The binder covered a patch of the bleomycin resistance protein from Micrococcaceae where β-strands met their neighbouring loops. Small and hydrophobic side chains lay there among aromatic rings, exposed backbone and charges of both signs. The binder itself was a helical miniprotein of 72 residues.

The target sequence was: MPKIPVWHKFEPPCRHWLSPPAPGYARHMVNTVKFAQIAPVFPVVDLERSISHYEALGFEVAKYDGDEDYAYAKLGAVRIHLWQAPGIDPETNFSAAFIEVDDADARALQWKAVSDNAEIRCPTGMPVDTEYGLREGAHVDPDGNLMRFAHKLT

The starting binder was: MPLSERELDRLRVLAEERYLDQVQRMARESGLGSSSPPVQEMIYRLALRLSPDFPGSEFADVVAALREIVDE

All structures and binding outcomes described here were computed, and none was measured by experiment. Each step altered the working design, the best one found up to that point, and was compared with it.

At the start, the binder's second helix made most of the contacts. Its E41 paired with target R148, Y44 and L48 lay against the strands and an adjoining loop, and R45 hydrogen-bonded to the target's backbone. The first and third helices, and the loop leading into the second, added contacts around this helix.

The first step, F59Y in the binder's third helix, gave a variant expected to bind about as well as the starting design. The phenylalanine had rested against target G125, whose lack of a side chain leaves the backbone open to a flat ring. Tyrosine keeps that ring and adds a hydroxyl, which may explain the tolerance, although its pose was too uncertain to assign contacts. The working design was unchanged.

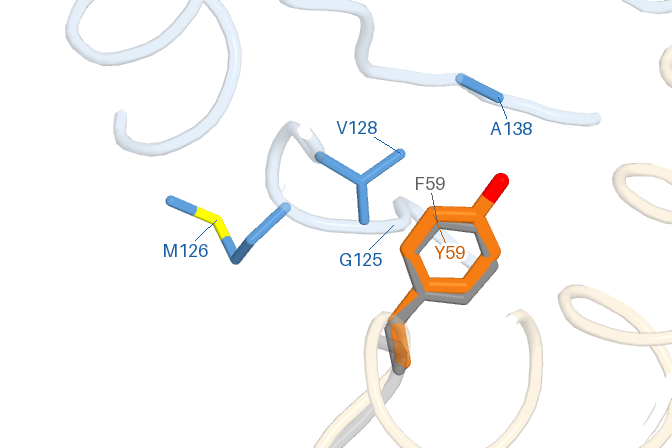
F59Y near target G125, M126 and V128, with the old side chain in gray, the new one in orange and target residues in blue. Each close-up shows one of several predicted models, with close polar atoms joined by dashes; the text follows the consensus of the predictions, so the two can differ.

With F59L, the design was expected to be a weaker binder. Leucine is hydrophobic but lacks the broad face that phenylalanine had offered to target G125, so shape may have mattered as well as greasiness. No reliable pose emerged, and F59 stayed.

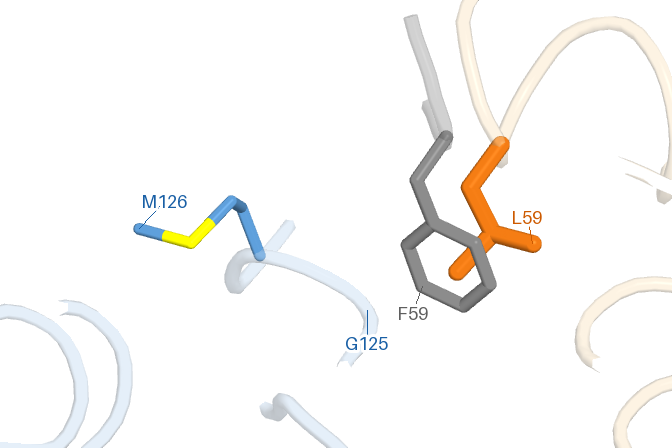
F59L beside target G125 and M126.

R18G and Q22E, made together in the first helix, were expected to yield a stronger binder. Binder R18 had formed a salt bridge with target E91 but also sat near the like charge of target R121, and glycine removed both interactions. Position 22 had no lasting target contact as either glutamine or glutamate. Binder Y19 also left target F94, and binder R49 lost its hydrogen bond to the backbone of target P90. Relief of repulsion may have outweighed these losses, but neither substitution could be credited alone. Both entered the working design.

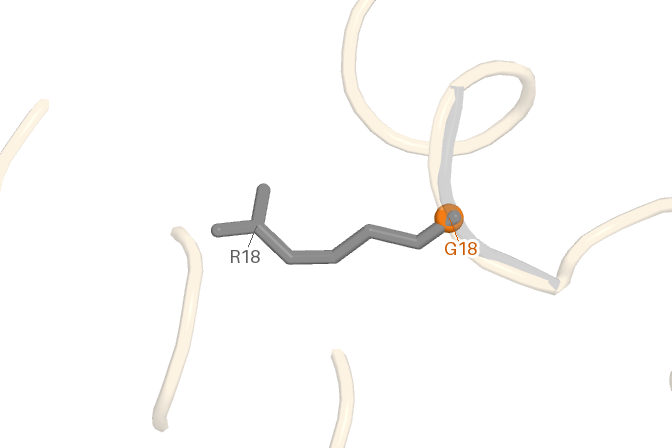
R18G, with the earlier binder superimposed on the new pose and no target residue near enough to draw.

The variant carrying F59I was expected to be a much weaker binder. The phenylalanine now touched target V128 as well as G125, whereas the isoleucine variant could not be placed with confidence. A side chain that branches next to the backbone was probably a poor stand-in for a flat ring, and it was discarded.

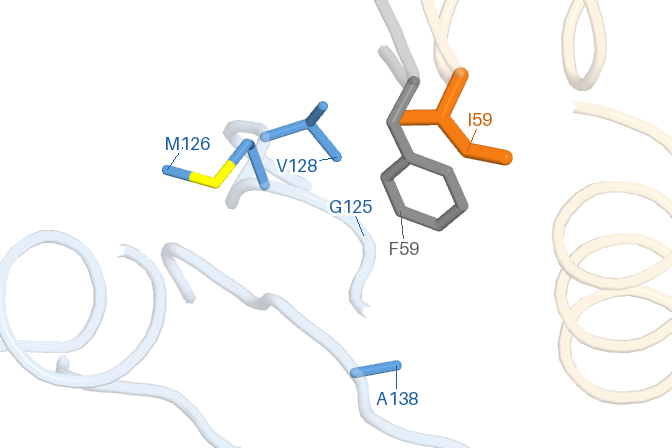
F59I with target G125, M126, V128 and A138.

P52T, in the second helix, was also expected to make a weaker binder. The proline had leaned on target R121, and the variant's position on the target was uncertain. Threonine may have lost both the compact nonpolar contact and the backbone restraint that proline supplies. P52 was retained.

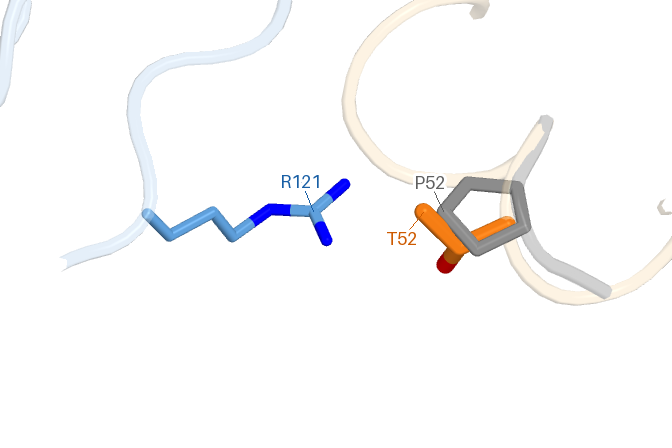
P52T near target R121, with the variant superimposed on the earlier design's pose.

The next step introduced M26F in the first helix, and the result was expected to be a much stronger binder. Neither side chain made a steady contact with the target, so direct interactions did not explain the gain. Elsewhere, binder S35 and P37 settled against target E131 and Y132, respectively, while binder M42 left target F94 and binder L48 left target V140. The ring may have changed how the binder's helices fitted together and presented their loop. F26 was carried forward.

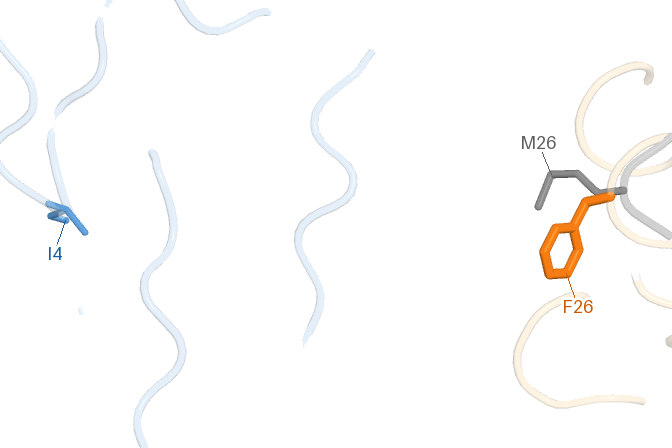
M26F, with target I4 shown.

A much weaker binder was expected from R45H. From the second helix, the arginine had hydrogen-bonded to the backbone of target N93, F94, S95 and G144 while lying against F94 and L146. Arginine suits such a site because a long nonpolar stem carries a head rich in hydrogen-bond donors. Histidine probably could neither reach as far nor satisfy the same acceptors. It gave no dependable pose and was dropped.

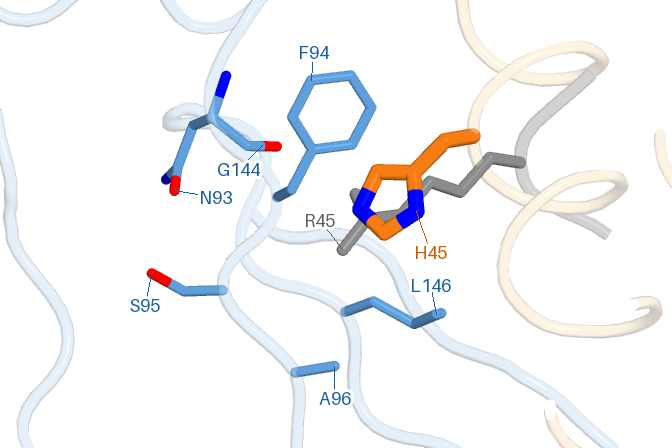
R45H among target N93, F94, S95, G144 and L146.

Q40M, near the start of the second helix, was expected to produce a stronger binder. Glutamine and methionine both lay against target Y132, so the partner stayed the same while the chemistry changed. A flexible thioether plausibly suited the aromatic ring better than a polar amide, which is costly to strip of water. M40 joined the working design.

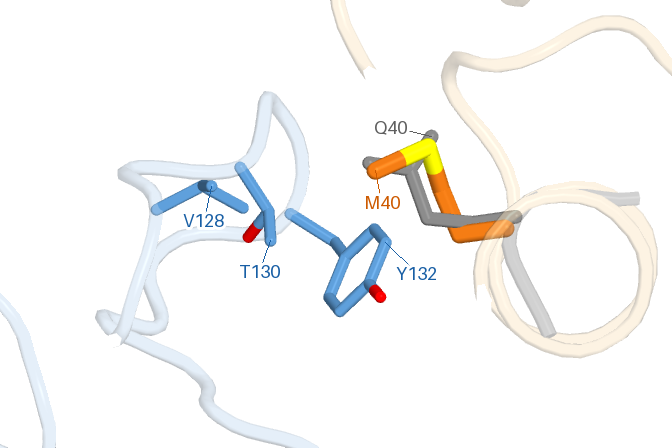
Q40M beside target Y132, T130 and V128.

After Y44N, the design was expected to be a much weaker binder. The tyrosine, in the second helix, had contacted target V128, E136, A138 and R148 and had hydrogen-bonded to E136. Asparagine is polar too, but was probably too short to span this surface. Its contacts could not be modelled reliably, and tyrosine stayed.

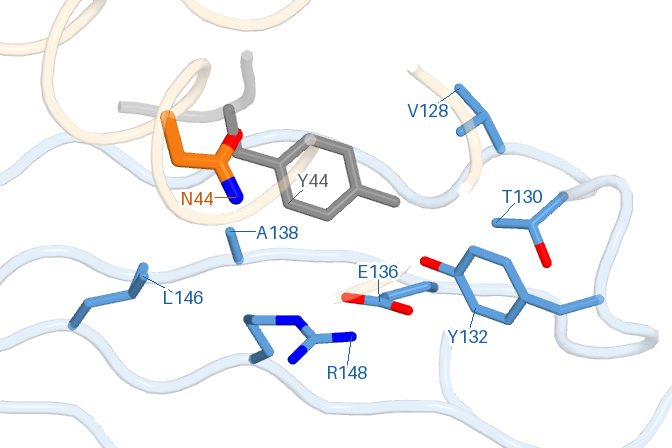
Y44N with target V128, E136, A138 and R148.

Y44M was likewise expected to give a much weaker binder. Methionine touched target E136 and G137 but lost the hydrogen bond and the contacts with V128, A138 and R148, and binder S51 lost its hydrogen bond to target R121. New contacts from binder Y19, L48 and R49 evidently did not compensate, and the variant was set aside. Together, the substitutions at position 44 suggested a need for both the ring and its polar tip.

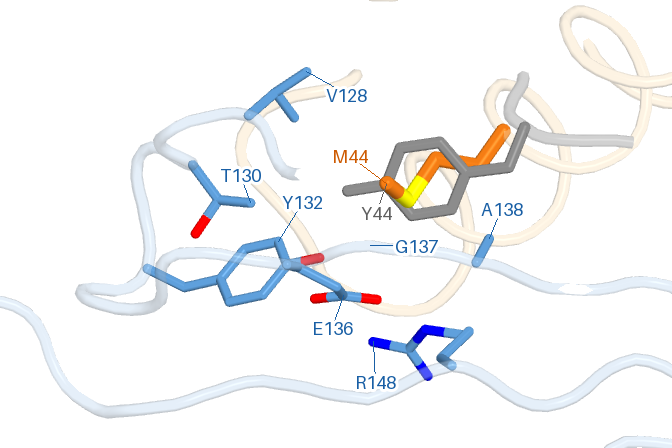
Y44M with target V128, E136, G137, A138 and R148.

R67N, in the third helix, left the expected strength of binding about the same. The arginine's salt bridge with target E131 disappeared, and asparagine found no steady partner, while binder A60 gained a contact with target V128. The bridge may have been worth little, as is common for ion pairs exposed to water, or the new contact may have offset its loss. The working design kept R67.

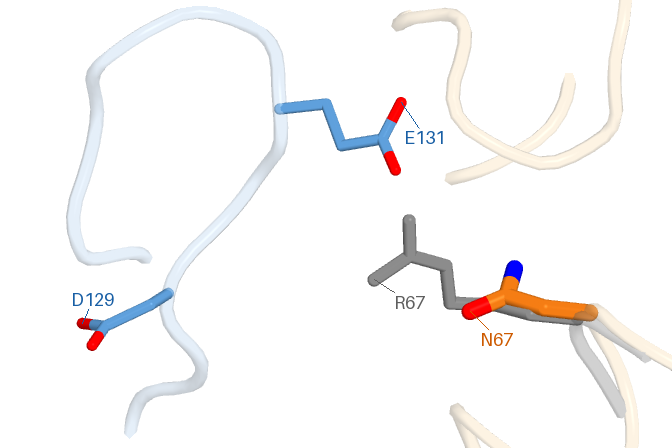
R67N near target D129 and E131.

With L48F in the second helix, a weaker binder was expected. Leucine had sat against target P123 and A138. Phenylalanine kept P123 and the backbone hydrogen bond to R121, but left A138 and reached P90, R121, V140 and G144. Some other contacts appeared, including a salt bridge from binder E58 to target K112, yet binder Y44 and F59 both lost target V128, and binder R67 lost target E131. The larger ring seemed to gain local contacts by disturbing the wider fit, and L48 remained.

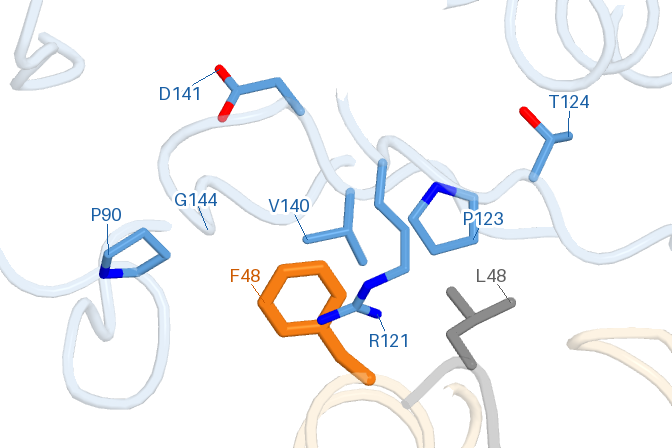
L48F among target P90, R121, P123, V140 and G144.

The F59R variant was expected to be a much weaker binder. By this stage the phenylalanine covered target G125, M126 and V128, a largely nonpolar patch with no acidic side chain to welcome arginine. The variant had no trustworthy pose and was not kept. Of the replacements tried here, only the aromatic one had held its ground.

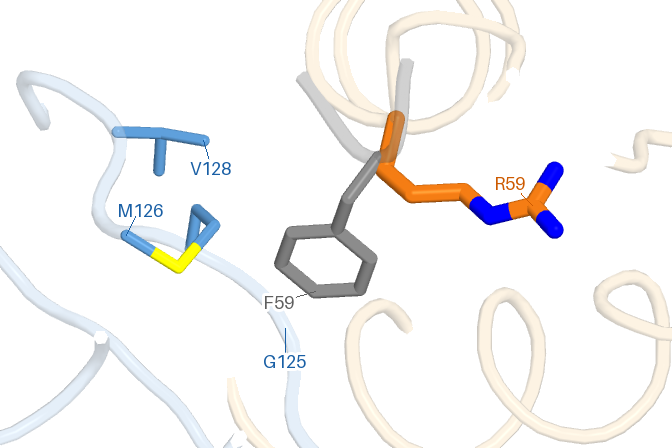
F59R near target G125, M126 and V128, with the variant superimposed on the earlier design's pose.

E41K and R67G were introduced together and were expected to make a much weaker binder. Binder E41 had touched target L146 and formed a salt bridge with R148, while binder R67 had paired with target E131. No pose was secure after the change. Placing lysine opposite R148 was the likelier problem, since R67N had been tolerated, but glycine could also have destabilized the third helix. Neither substitution was adopted.

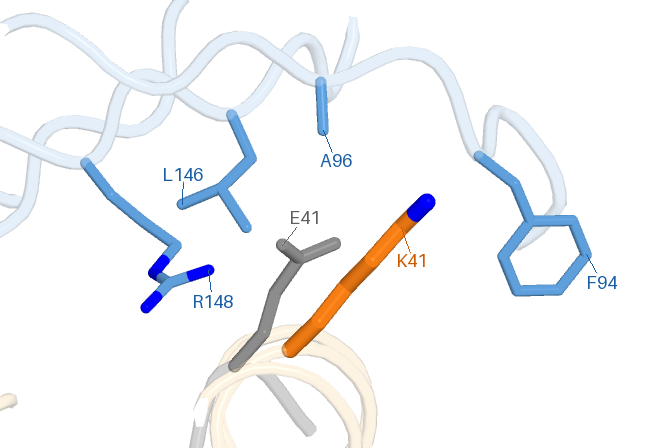
E41K with target F94, A96, L146 and R148.

E41D, made alone, was again expected to give a much weaker binder. Aspartate preserved the negative charge and the contact with target L146 but no longer engaged R148. Binder S35 and S51 also lost their partners, target E131 and R121, although binder L48 regained target V140. Being shorter by one methylene apparently left the charge out of reach of R148, and glutamate was kept.

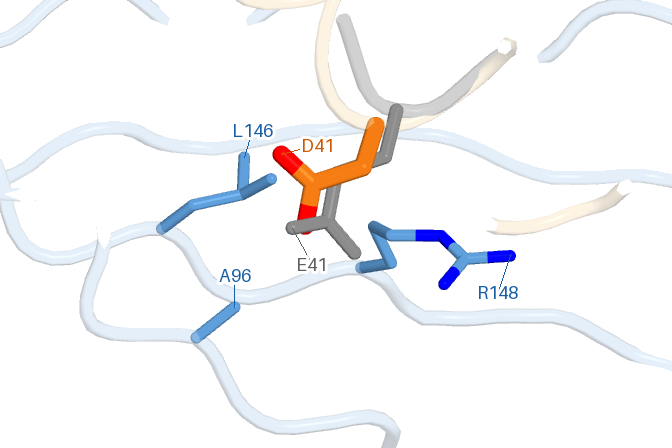
E41D with target A96, L146 and R148.

In the loop before the second helix, S36L led to what was expected to be a much weaker binder. Serine had only grazed target Y132, and leucine made no lasting contact. Farther away, binder Y44 lost its hydrogen bond to target E136, and both Y44 and F59 lost target V128. Serine often caps the start of a helix, so its removal may have shifted the binding face indirectly. S36 stayed.

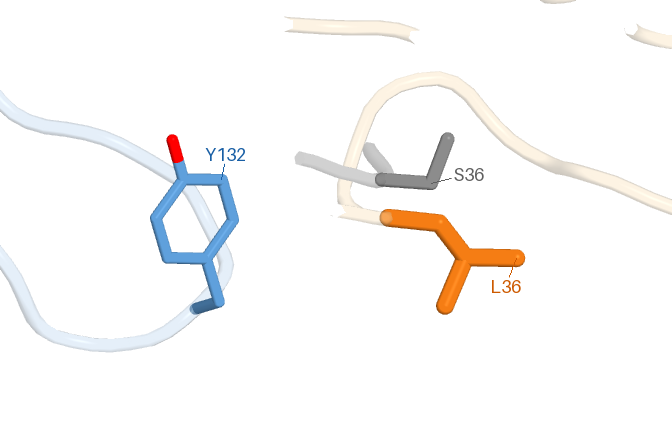
S36L near target Y132.

The neighbouring substitution S35R was also expected to yield a much weaker binder. Serine had nestled against target E131, and although arginine offered a complementary charge, the variant could not be positioned reliably. The loop may have had room only for a small residue. The working design kept its serine.

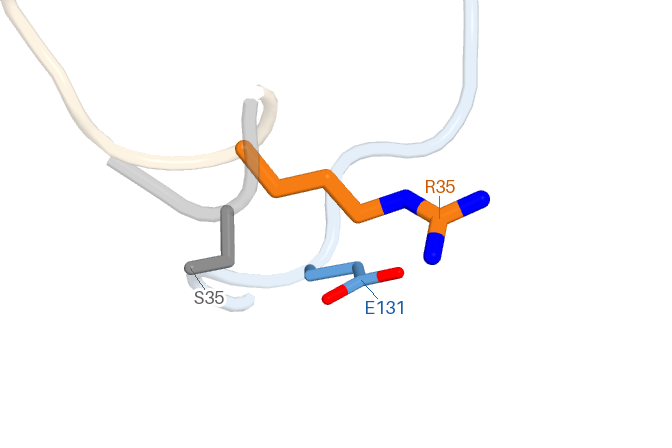
S35R near target E131, with the variant superimposed on the earlier design's pose.

For R45I, the expectation was a much weaker binder, with no well-defined pose. Isoleucine could in principle offer nonpolar contact to target F94 and L146, but its side chain cannot replace arginine's hydrogen bonds to the backbone of N93, F94, S95 and G144. As with histidine, the loss of a long hydrogen-bond donor was the likely cause, and R45 remained.

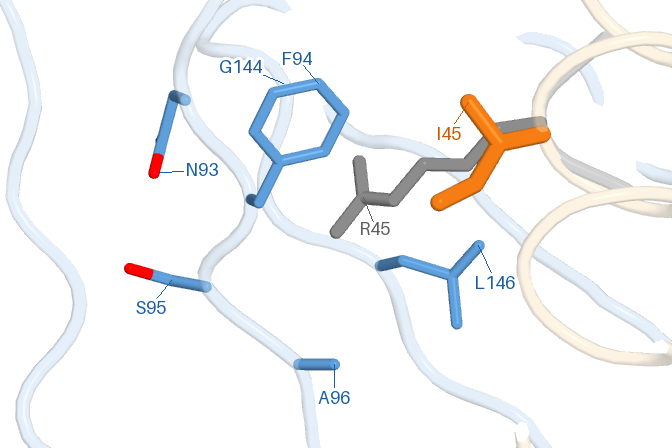
R45I among target N93, F94, S95, G144 and L146, with the variant superimposed on the earlier design's pose.

Combining S35Y with M40I gave a design expected to be a much weaker binder. The original serine and methionine had touched target E131 and Y132, respectively, and the variant's pose was unresolved. Bulk at position 35 would fit the result with arginine, but the stiffer, branched isoleucine might also have fitted Y132 poorly. The effects could not be separated, and both substitutions were discarded.

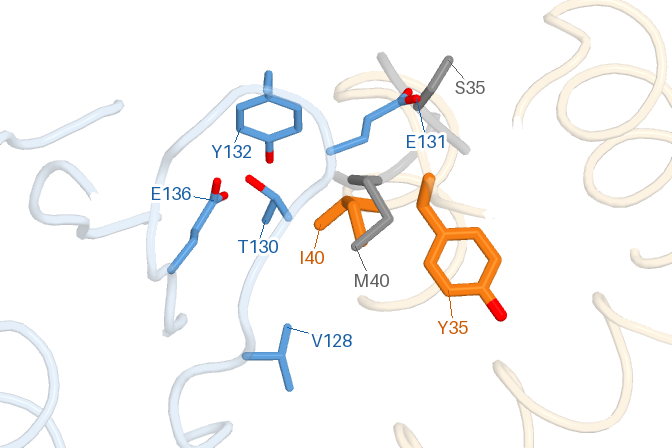
S35Y and M40I near target T130, E131 and Y132.

The best design overall therefore carried R18G, Q22E, M26F and Q40M. It had a confidently modelled interface and was expected to be a much stronger binder than the starting design.

Its sequence was: MPLSERELDRLRVLAEEGYLDEVQRFARESGLGSSSPPVMEMIYRLALRLSPDFPGSEFADVVAALREIVDE

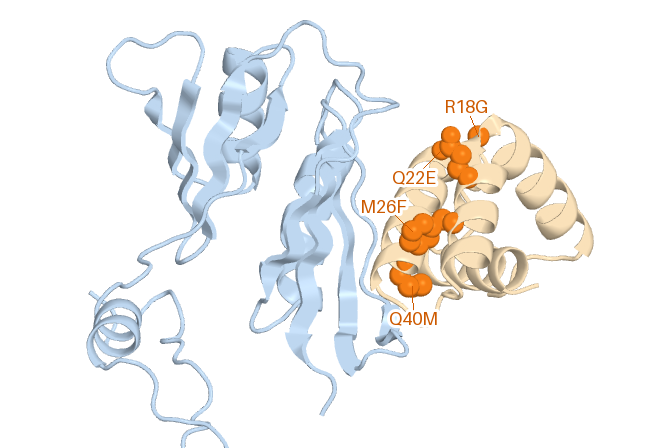
The final complex, with the target in pale blue, the binder in pale orange and side chains that differ from the start as orange spheres.

Against this target, the predictions favored an interface carried by the binder's second helix. They favored a glutamate at position 41 long enough to reach target R148, a tyrosine at 44 spanning V128 to R148 and bonding to E136, and an arginine at 45 addressing the backbone of N93 to S95 and G144. Around these, they preferred methionine at 40 against target Y132, leucine over a larger ring at 48, proline at 52 against R121, and an aromatic ring at 59 over G125, M126 and V128. Away from direct contact, they favored phenylalanine at 26 and, as a pair, glycine at 18 with glutamate at 22, while the salt bridge from position 67 appeared dispensable.

The predictions argued against shortening the side chains at 41, 44 and 45, placing a positive charge opposite target R148, putting nonaromatic residues at 59, or exchanging the loop serines at 35 and 36 for bulky residues. Matching charge or hydrophobicity was not enough in these models when reach and shape did not also fit.